# Refining a minibinder against a release factor 3 domain

The target is a peptide chain release factor 3 C-terminal domain-containing protein, possibly just one domain of it: MPSFSPELFAYLKSTDPSQYKNFKKGVSELQEEGAVQILQSLDESKRDPILAAVGQLQFEVVQYRLQEEYGVETRLEPLGFSLARWVVEGWDALEKAGRLFNTVVVKDRWDAPVLLFKNQWNLEQVAGDCPDLKLSAIAIPPSL

The starting design is a helical minibinder of 77 residues: DEEFERELAKFKSPNMRVIMRAYYDLLELLAEKVGDNALIEKYGKRAIEAAEKYAPPPLRGRFVKYLREFVEKLKRQ

Computed backbone of the complex, before any changes:
Amino acid sequence: MPSFSPELFAYLKSTDPSQYKNFKKGVSELQEEGAVQILQSLDESKRDPILAAVGQLQFEVVQYRLQEEYGVETRLEPLGFSLARWVVEGWDALEKAGRLFNTVVVKDRWDAPVLLFKNQWNLEQVAGDCPDLKLSAIAIPPSL
Amino acid sequence: DEEFERELAKFKSPNMRVIMRAYYDLLELLAEKVGDNALIEKYGKRAIEAAEKYAPPPLRGRFVKYLREFVEKLKRQ
Repeated sequence: MPSFSPELFAYLKSTDPSQYKNFKKGVSELQEEGAVQILQSLDESKRDPILAAVGQLQFEVVQYRLQEEYGVETRLEPLGFSLARWVVEGWDALEKAGRLFNTVVVKDRWDAPVLLFKNQWNLEQVAGDCPDLKLSAIAIPPSL
Repeated sequence: DEEFERELAKFKSPNMRVIMRAYYDLLELLAEKVGDNALIEKYGKRAIEAAEKYAPPPLRGRFVKYLREFVEKLKRQ
């Protein structure tokens, strides 16, 4: 069960398209172990997973493990965000809140909505503009 | 390792638990798959520095000692 609040974000890209199957397998398995969280852009043209981590070392560990355990060389494309918040009540609540300025909406492994913020000021502005929008600093796994 | 997980569970910060687990996993990988003592020493030192800075004070001494012994054990493999 993921239990950390990420502060660093980057697209993870395989440098060799022929390794895509191993890349996907490795990313999925590392996520299941809790080594990193994976987010996905809502833009279908951006299929690369977004790594979400609390420190640069998590990115280094993921890249080392993909290389050594799965034979996949990767590179990172950093994103300019420093905070993530899960929308507790899901897509309907997010739609009801309307336009949220200076935020990016992505989804987690359970297709739940996640908001990315540039900084704490940005988060506080959105929270003030939408006081009824419940946000969580950590992922909310679906009930079984 | 069960001792590592038991001590790590005492960290109150989920983010710090994740970071320390990342160091542990990297050190183990370096010892098992790469076998490069210089890299084990490099990242071992960084793991110890992180523990000295971020481990809760009541457990810091024991956790740092554990990591030092763990790093030396890995280098002897």

The site centres on a helical stretch of the target, where nonpolar Leu57 and Val61 and aromatic Tyr64 lie among Gln58, Glu60, Arg65, Glu68 and Glu69. Loop residues Phe4, Ser5, Val54 and Gly55 and the strand residue Glu7 complete it. The binder meets this surface with helices 2 and 3.

Every structure and binding outcome here comes from computation, not experiment. Each trial changes the incumbent, the best binder so far.

## Trial 1

Problem. On the binder's helix 2, Asn15 hydrogen-bonds to the backbone of target Ser5 and packs against Val54. Binder Ala22 meets target Leu57, and binder Val34 meets target Glu68. Say whether p.Asn15Trp/p.Ala22Leu/p.Val34His hurts or helps predicted binding.

Solution. It hurts, and no reliable pose emerges. All three side chains grow, so crowding is plausible, but none can be blamed individually.

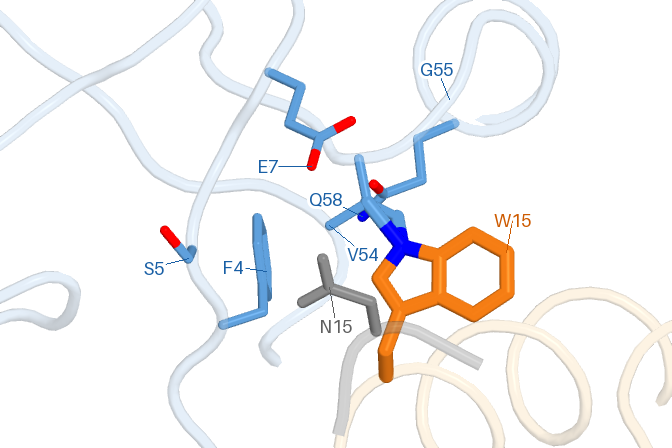
The change p.Asn15Trp near target Phe4, Ser5, Glu7 and Val54, with the old side chain gray, the new one orange and target residues blue. Throughout, dashed lines are the polar contacts of just the one model drawn; only those that persist from model to model count as bonds in the text.

## Trial 2

Problem. Binder Leu29, on helix 2, rests against target Tyr64 and Arg65. Does p.Leu29Ile improve predicted binding, or is it a liability?

Solution. It is a liability, leaving the binder's placement uncertain. Isoleucine branches closer to the backbone than leucine and may reach these target residues less well.

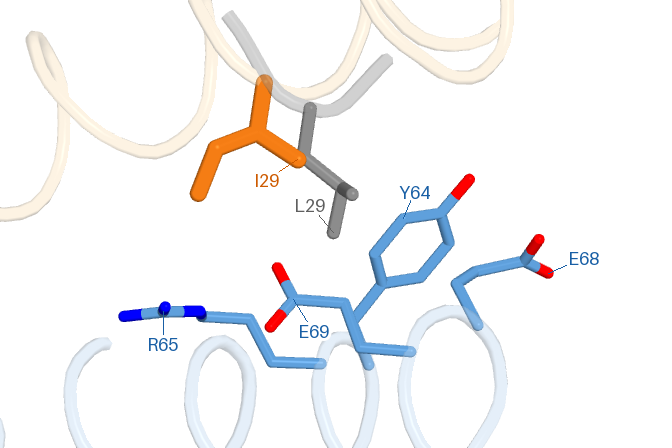
The change p.Leu29Ile beside target Tyr64, Arg65, Glu68 and Glu69.

## Trial 3

Problem. Binder Tyr43, on helix 3, packs against target Leu57 and hydrogen-bonds to Glu60. Is p.Tyr43Phe worth making?

Solution. Probably not; binding is predicted to fall, with no convincing pose. Phenylalanine keeps the ring but lacks the hydroxyl, which suggests that the bond to target Glu60 matters.

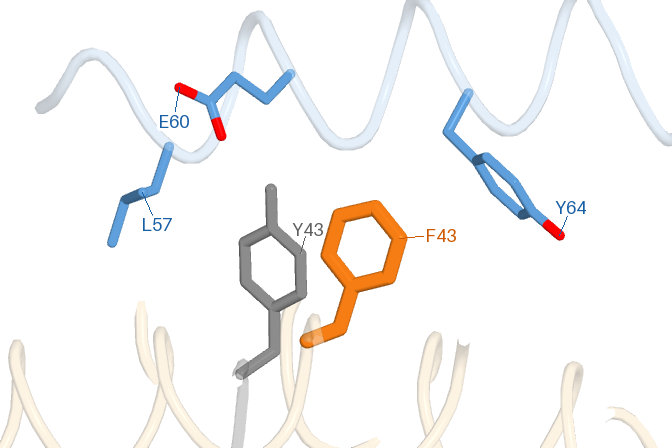
The change p.Tyr43Phe beside target Leu57, Glu60 and Tyr64.

## Trial 4

Problem. Binder Leu29 still touches target Tyr64 and Arg65, while binder Ala50, on helix 3, has no steady target contact. Is p.Leu29Tyr/p.Ala50Tyr expected to loosen the binder's hold?

Solution. No, the modelled hold becomes firmer, and this variant becomes the incumbent. Tyr29 keeps both contacts and also packs against and hydrogen-bonds to target Glu69. Binder Tyr50 makes no lasting contact, so Tyr29 is the likelier contributor, though this trial cannot separate them.

Elsewhere, binder Leu30 replaces Leu26 against target Tyr64. Binder Asn15 loses its bond to target Ser5, and binder Val18 leaves target Gln58.

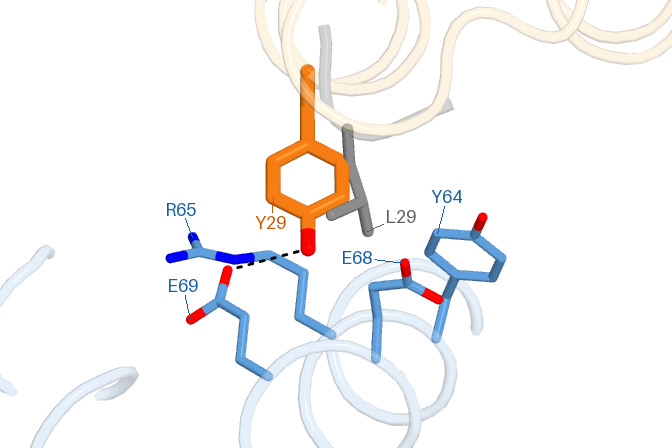
The change p.Leu29Tyr beside target Tyr64, Arg65, Glu68 and Glu69.

## Trial 5

Problem. Binder Asn15 now hydrogen-bonds to target Glu7 and, like binder Ile19, touches target Val54. Binder Val34 lies against target Tyr64. Is p.Asn15Tyr/p.Ile19Gln/p.Val34Arg a stronger predicted binder than the incumbent?

Solution. No, it is far weaker and has no dependable pose. Two nonpolar contacts turn polar and a compact hydrogen-bonding residue turns bulky; any of these could be responsible.

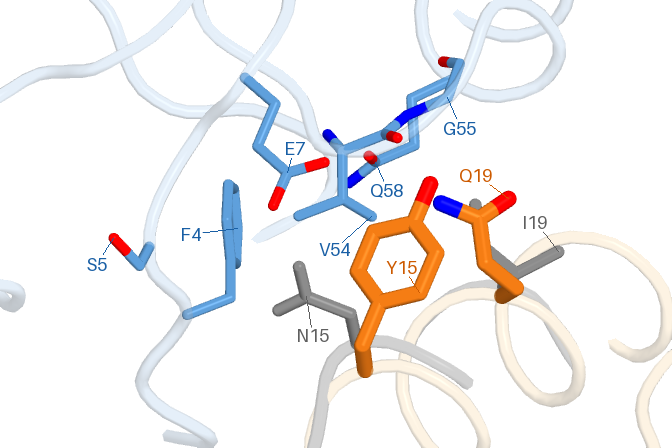
The changes p.Asn15Tyr/p.Ile19Gln, overlaid on the incumbent's pose near target Glu7, Val54 and Gly55.

## Trial 6

Problem. Along helix 2, binder Val18 contacts target Val54, binder Leu26 contacts target Val61, and binder Tyr29 spans target Tyr64, Arg65 and Glu69. Is p.Val18Ala/p.Leu26Ala/p.Tyr29Phe predicted to strengthen or weaken binding?

Solution. It is predicted to weaken it greatly, and the pose becomes unreliable. The alanines offer less nonpolar surface, and phenylalanine cannot hydrogen-bond to target Glu69. These likely costs cannot be separated.

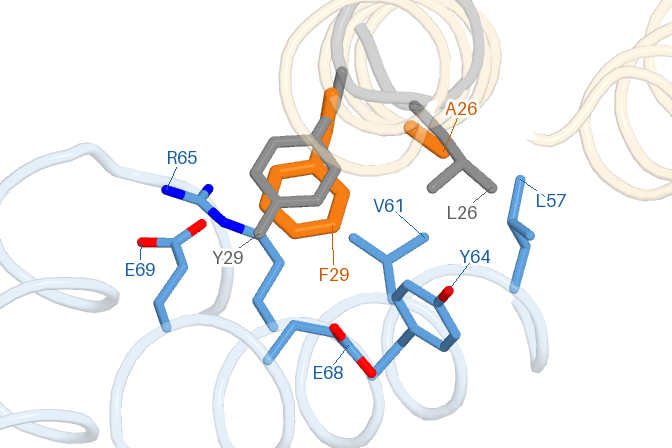
The changes p.Leu26Ala/p.Tyr29Phe beside target Val61, Tyr64, Arg65 and Glu69.

## Trial 7

Problem. Binder Tyr29 packs against target Tyr64, Arg65 and Glu69, hydrogen-bonding to the last. Say whether p.Tyr29Leu hurts or helps predicted binding.

Solution. It hurts badly, and the binder cannot be placed with confidence. Since binder Tyr50 remains, this reversion isolates the value of Tyr29, probably its longer reach and its hydroxyl.

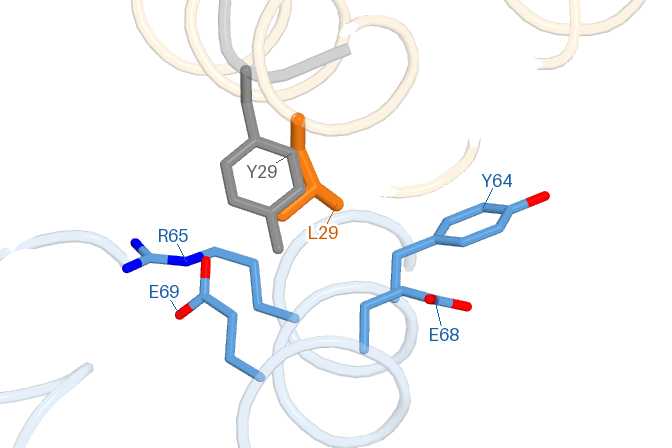
The change p.Tyr29Leu beside target Tyr64, Arg65, Glu68 and Glu69.

## Trial 8

Problem. Binder Leu39, on helix 3, only grazes target Tyr64. Does p.Leu39Ile improve predicted binding, or is it a liability?

Solution. It is a serious liability, with no trustworthy pose. So faint a contact does not explain the loss; branching next to the backbone may disturb the binder's own helix packing.

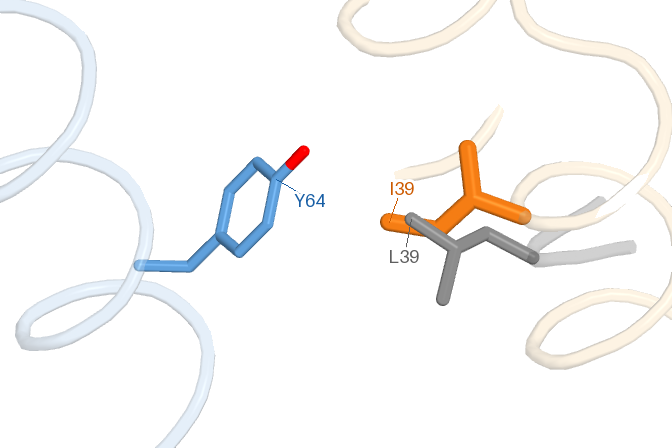
The change p.Leu39Ile near target Tyr64.

## Trial 9

Problem. The same binder residue, Leu39, still brushes target Tyr64. Is p.Leu39Ala worth making?

Solution. Probably, yes. A gain in binding is predicted, and the variant becomes the incumbent. Ala39 also only skims target Tyr64, but binder Val34 regains its contact with target Glu68. A small, helix-friendly residue may let this end of the binder settle better.

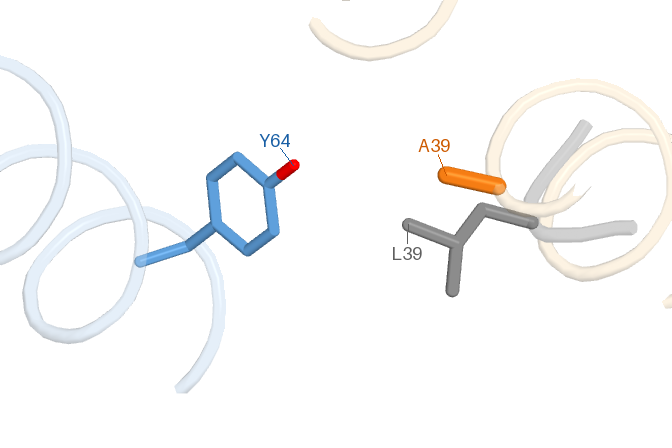
The change p.Leu39Ala near target Tyr64.

## Trial 10

Problem. Binder Asp36, in the loop before helix 3, has only a glancing contact with target Tyr64. Binder Asn37, which starts that helix, has no steady one. Is p.Asp36Lys/p.Asn37Lys expected to loosen the binder's hold?

Solution. Yes, the modelled hold is much reduced and the pose is uncertain. Target contacts offer little explanation. Positive charges tend to be unfavorable at the start of a helix, which may apply here.

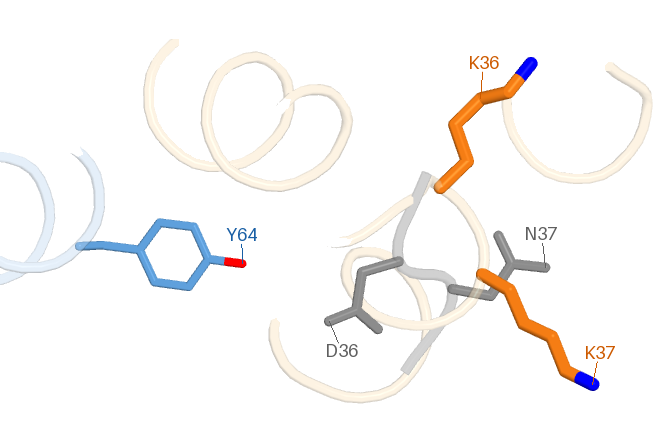
The changes p.Asp36Lys/p.Asn37Lys, overlaid on the incumbent's pose near target Tyr64.

## Trial 11

Problem. Binder Ile19 covers target Val54 and Gly55, and binder Arg46, on helix 3, forms a salt bridge with target Glu60. Is p.Ile19Thr/p.Arg46Lys a stronger predicted binder than the incumbent?

Solution. No, it is much weaker, without a credible pose. Threonine is smaller and more polar than isoleucine, while lysine keeps arginine's charge but has less reach and fewer hydrogen-bonding options. Either could matter.

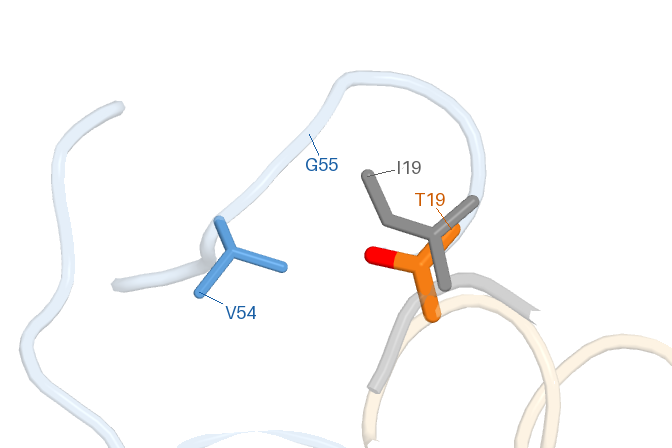
The change p.Ile19Thr beside target Val54 and Gly55.

## Trial 12

Problem. Binder Tyr29 contacts target Tyr64, Arg65 and Glu69, and binder Tyr43 rests on target Leu57. Is p.Tyr29Leu/p.Tyr43Lys predicted to strengthen or weaken binding?

Solution. It is predicted to weaken it sharply, with no secure placement. Losing Tyr29 could suffice, as trial 7 shows. Lysine may also cover target Leu57 poorly, but its effect is not isolated.

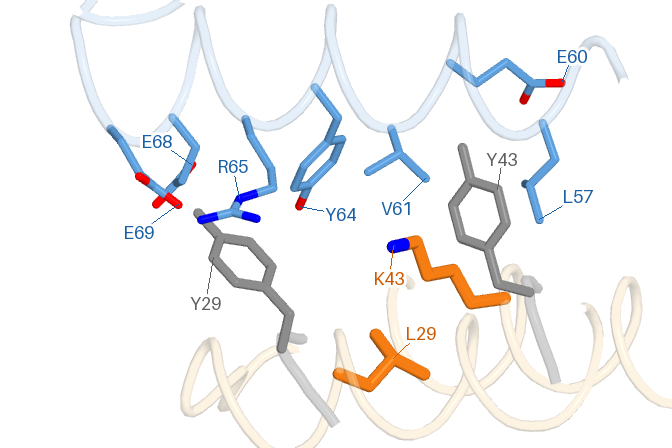
The changes p.Tyr29Leu/p.Tyr43Lys, overlaid on the incumbent's pose beside target Leu57, Glu60, Tyr64 and Glu69.

## Trial 13

Problem. Binder Asp36 sits in its loop, just within reach of target Tyr64. Say whether p.Asp36Lys alone hurts or helps predicted binding.

Solution. It hurts greatly, and the pose is again doubtful. This change could therefore account for trial 10 by itself. Aspartate often caps the start of a helix, so Asp36 may support the binder's shape.

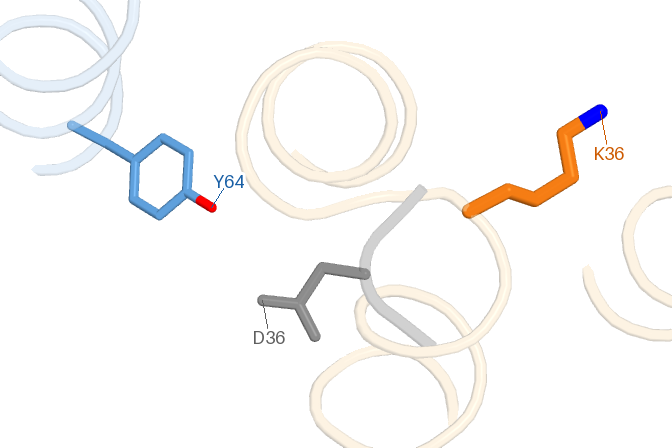
The change p.Asp36Lys, overlaid on the incumbent's pose near target Tyr64.

## Trial 14

Problem. Binder Leu30, on helix 2, packs against target Tyr64, which binder Ala39 lightly touches. Does p.Leu30Phe/p.Ala39Phe improve predicted binding, or is it a liability?

Solution. It is a major liability, and no clear pose results. Two added rings may overcrowd the space around target Tyr64. That fits the preference for alanine at binder position 39, though neither change is tested alone.

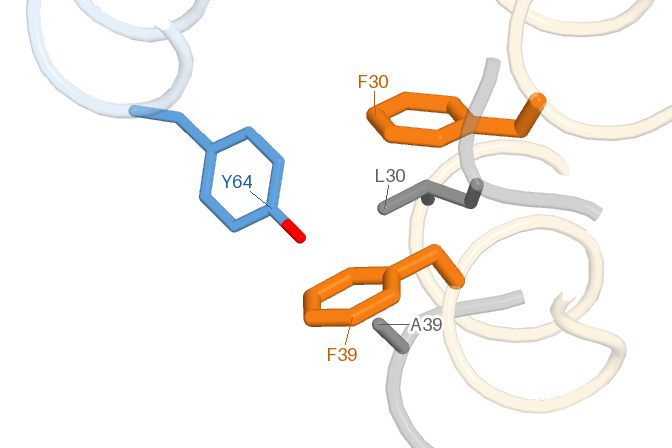
The changes p.Leu30Phe/p.Ala39Phe near target Tyr64.

## Trial 15

Problem. With Ala39 now in the binder, Tyr29 keeps its packing on target Tyr64, Arg65 and Glu69 and its hydrogen bond to Glu69. Is p.Tyr29Leu worth making in this setting?

Solution. Probably not; binding is predicted to fall steeply, leaving the pose unresolved. Ala39 apparently cannot compensate for the missing ring and hydroxyl.

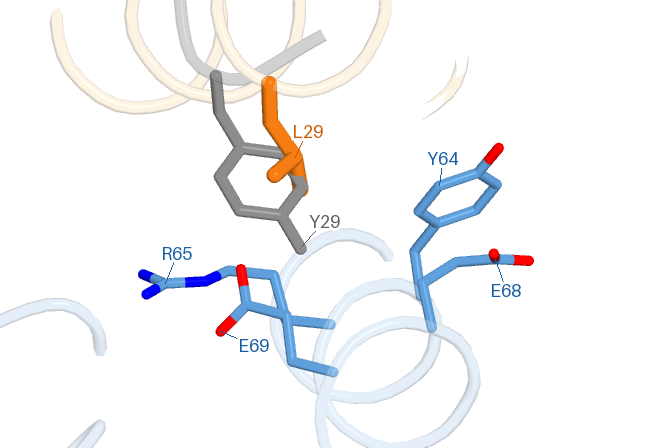
The change p.Tyr29Leu beside target Tyr64, Arg65, Glu68 and Glu69.

## Trial 16

Problem. Binder Asn15 hydrogen-bonds to target Glu7 and touches Val54, while binder Ile19 lies over target Val54 and Gly55. Is p.Asn15Asp/p.Ile19Phe expected to loosen the binder's hold?

Solution. Yes, the modelled hold is far looser, with no believable pose. Aspartate could repel target Glu7, and phenylalanine could be too bulky against the target loop. The trial does not distinguish them.

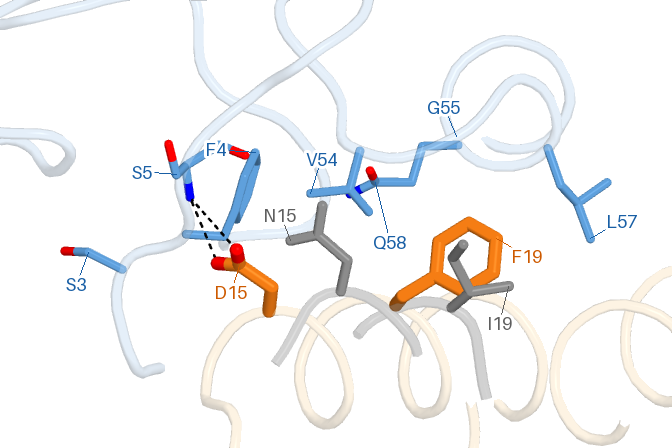
The changes p.Asn15Asp/p.Ile19Phe near target Phe4, Ser5, Val54 and Gly55.

## Trial 17

Problem. The binder's own Glu7, on helix 1, and its Lys65 and Val71, on helix 4, make no steady target contacts. Is p.Glu7Tyr/p.Lys65Glu/p.Val71Ile a stronger predicted binder than the incumbent?

Solution. Yes, it is stronger and becomes the incumbent. The new residues make no lasting contact either, so the interface does not explain the gain. An effect on the binder's fold is possible, but no single change earns the credit.

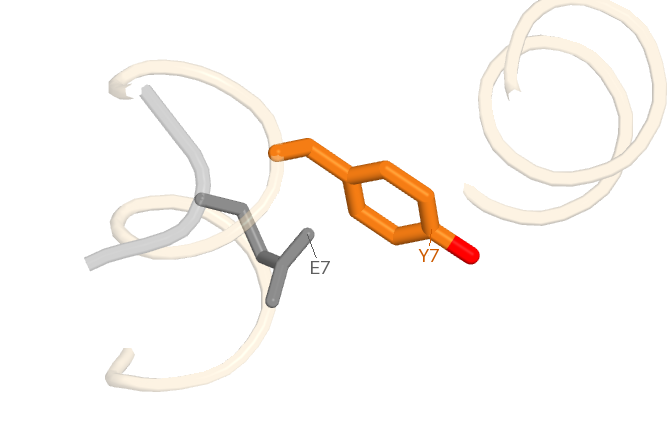
The binder change p.Glu7Tyr, with no target residue close enough to be drawn.

## Trial 18

Problem. Binder Glu32, on helix 2, has no stable target contact, and binder Asp36 grazes target Tyr64. Is p.Glu32Arg/p.Asp36Lys predicted to strengthen or weaken binding?

Solution. It is predicted to weaken it severely, and the placement is unreliable. As trial 13 suggests, replacing Asp36 may be enough; the effect of Arg32 remains unknown.

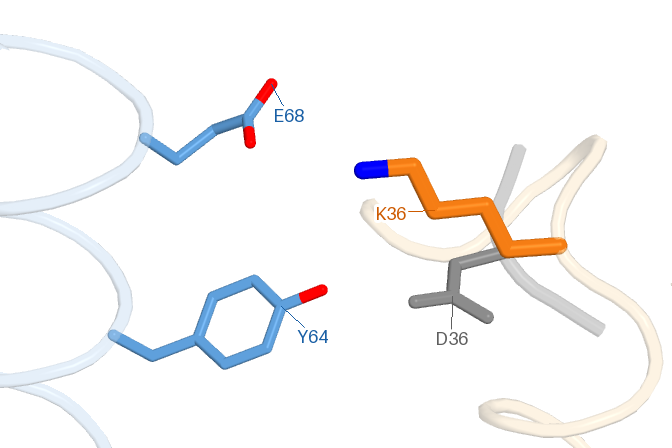
The change p.Asp36Lys, overlaid on the incumbent's pose near target Tyr64 and Glu68.

## The resulting design

The overall best comes from trial 17 and carries p.Glu7Tyr/p.Leu29Tyr/p.Leu39Ala/p.Ala50Tyr/p.Lys65Glu/p.Val71Ile. It is predicted to bind far better than the starting design, with a confidently modelled interface.

Its sequence is: DEEFERYLAKFKSPNMRVIMRAYYDLLEYLAEKVGDNAAIEKYGKRAIEYAEKYAPPPLRGRFVEYLREFIEKLKRQ

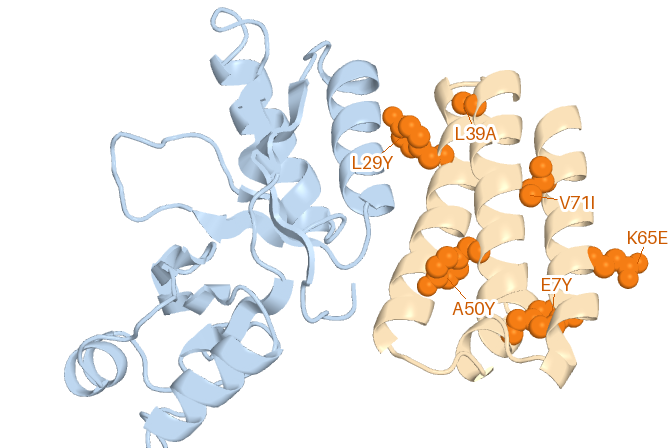
The final complex, with the target pale blue, the binder pale orange and side chains that differ from the start as orange spheres.

## What this target wants

The predictions favor a nonpolar stripe along the binder's helix 2. Val18 and Ile19 cover target Val54, with Val18 also reaching target Phe4. Binder Ala22 and Tyr23 meet target Leu57, binder Leu26 meets target Val61, binder Leu30 meets target Tyr64, and binder Val34 meets target Glu68. Changes along this stripe come only in combinations, so individual size limits remain uncertain.

The predictions also favor polar partners for the target's glutamates. Best supported is binder Tyr29, which packs on target Tyr64 and Arg65 and hydrogen-bonds to Glu69. Binder Tyr43 likewise combines packing on target Leu57 with a hydrogen bond to Glu60. Binder Arg46 adds a salt bridge to target Glu60, and binder Asn15 bonds to target Glu7.

At the binder's edge, the models prefer a small alanine at 39 and keeping aspartate at 36. They argue against leucine or isoleucine at 29, phenylalanine at 43, isoleucine at 39 and lysine at 36, and more tentatively against extra bulk around target Tyr64.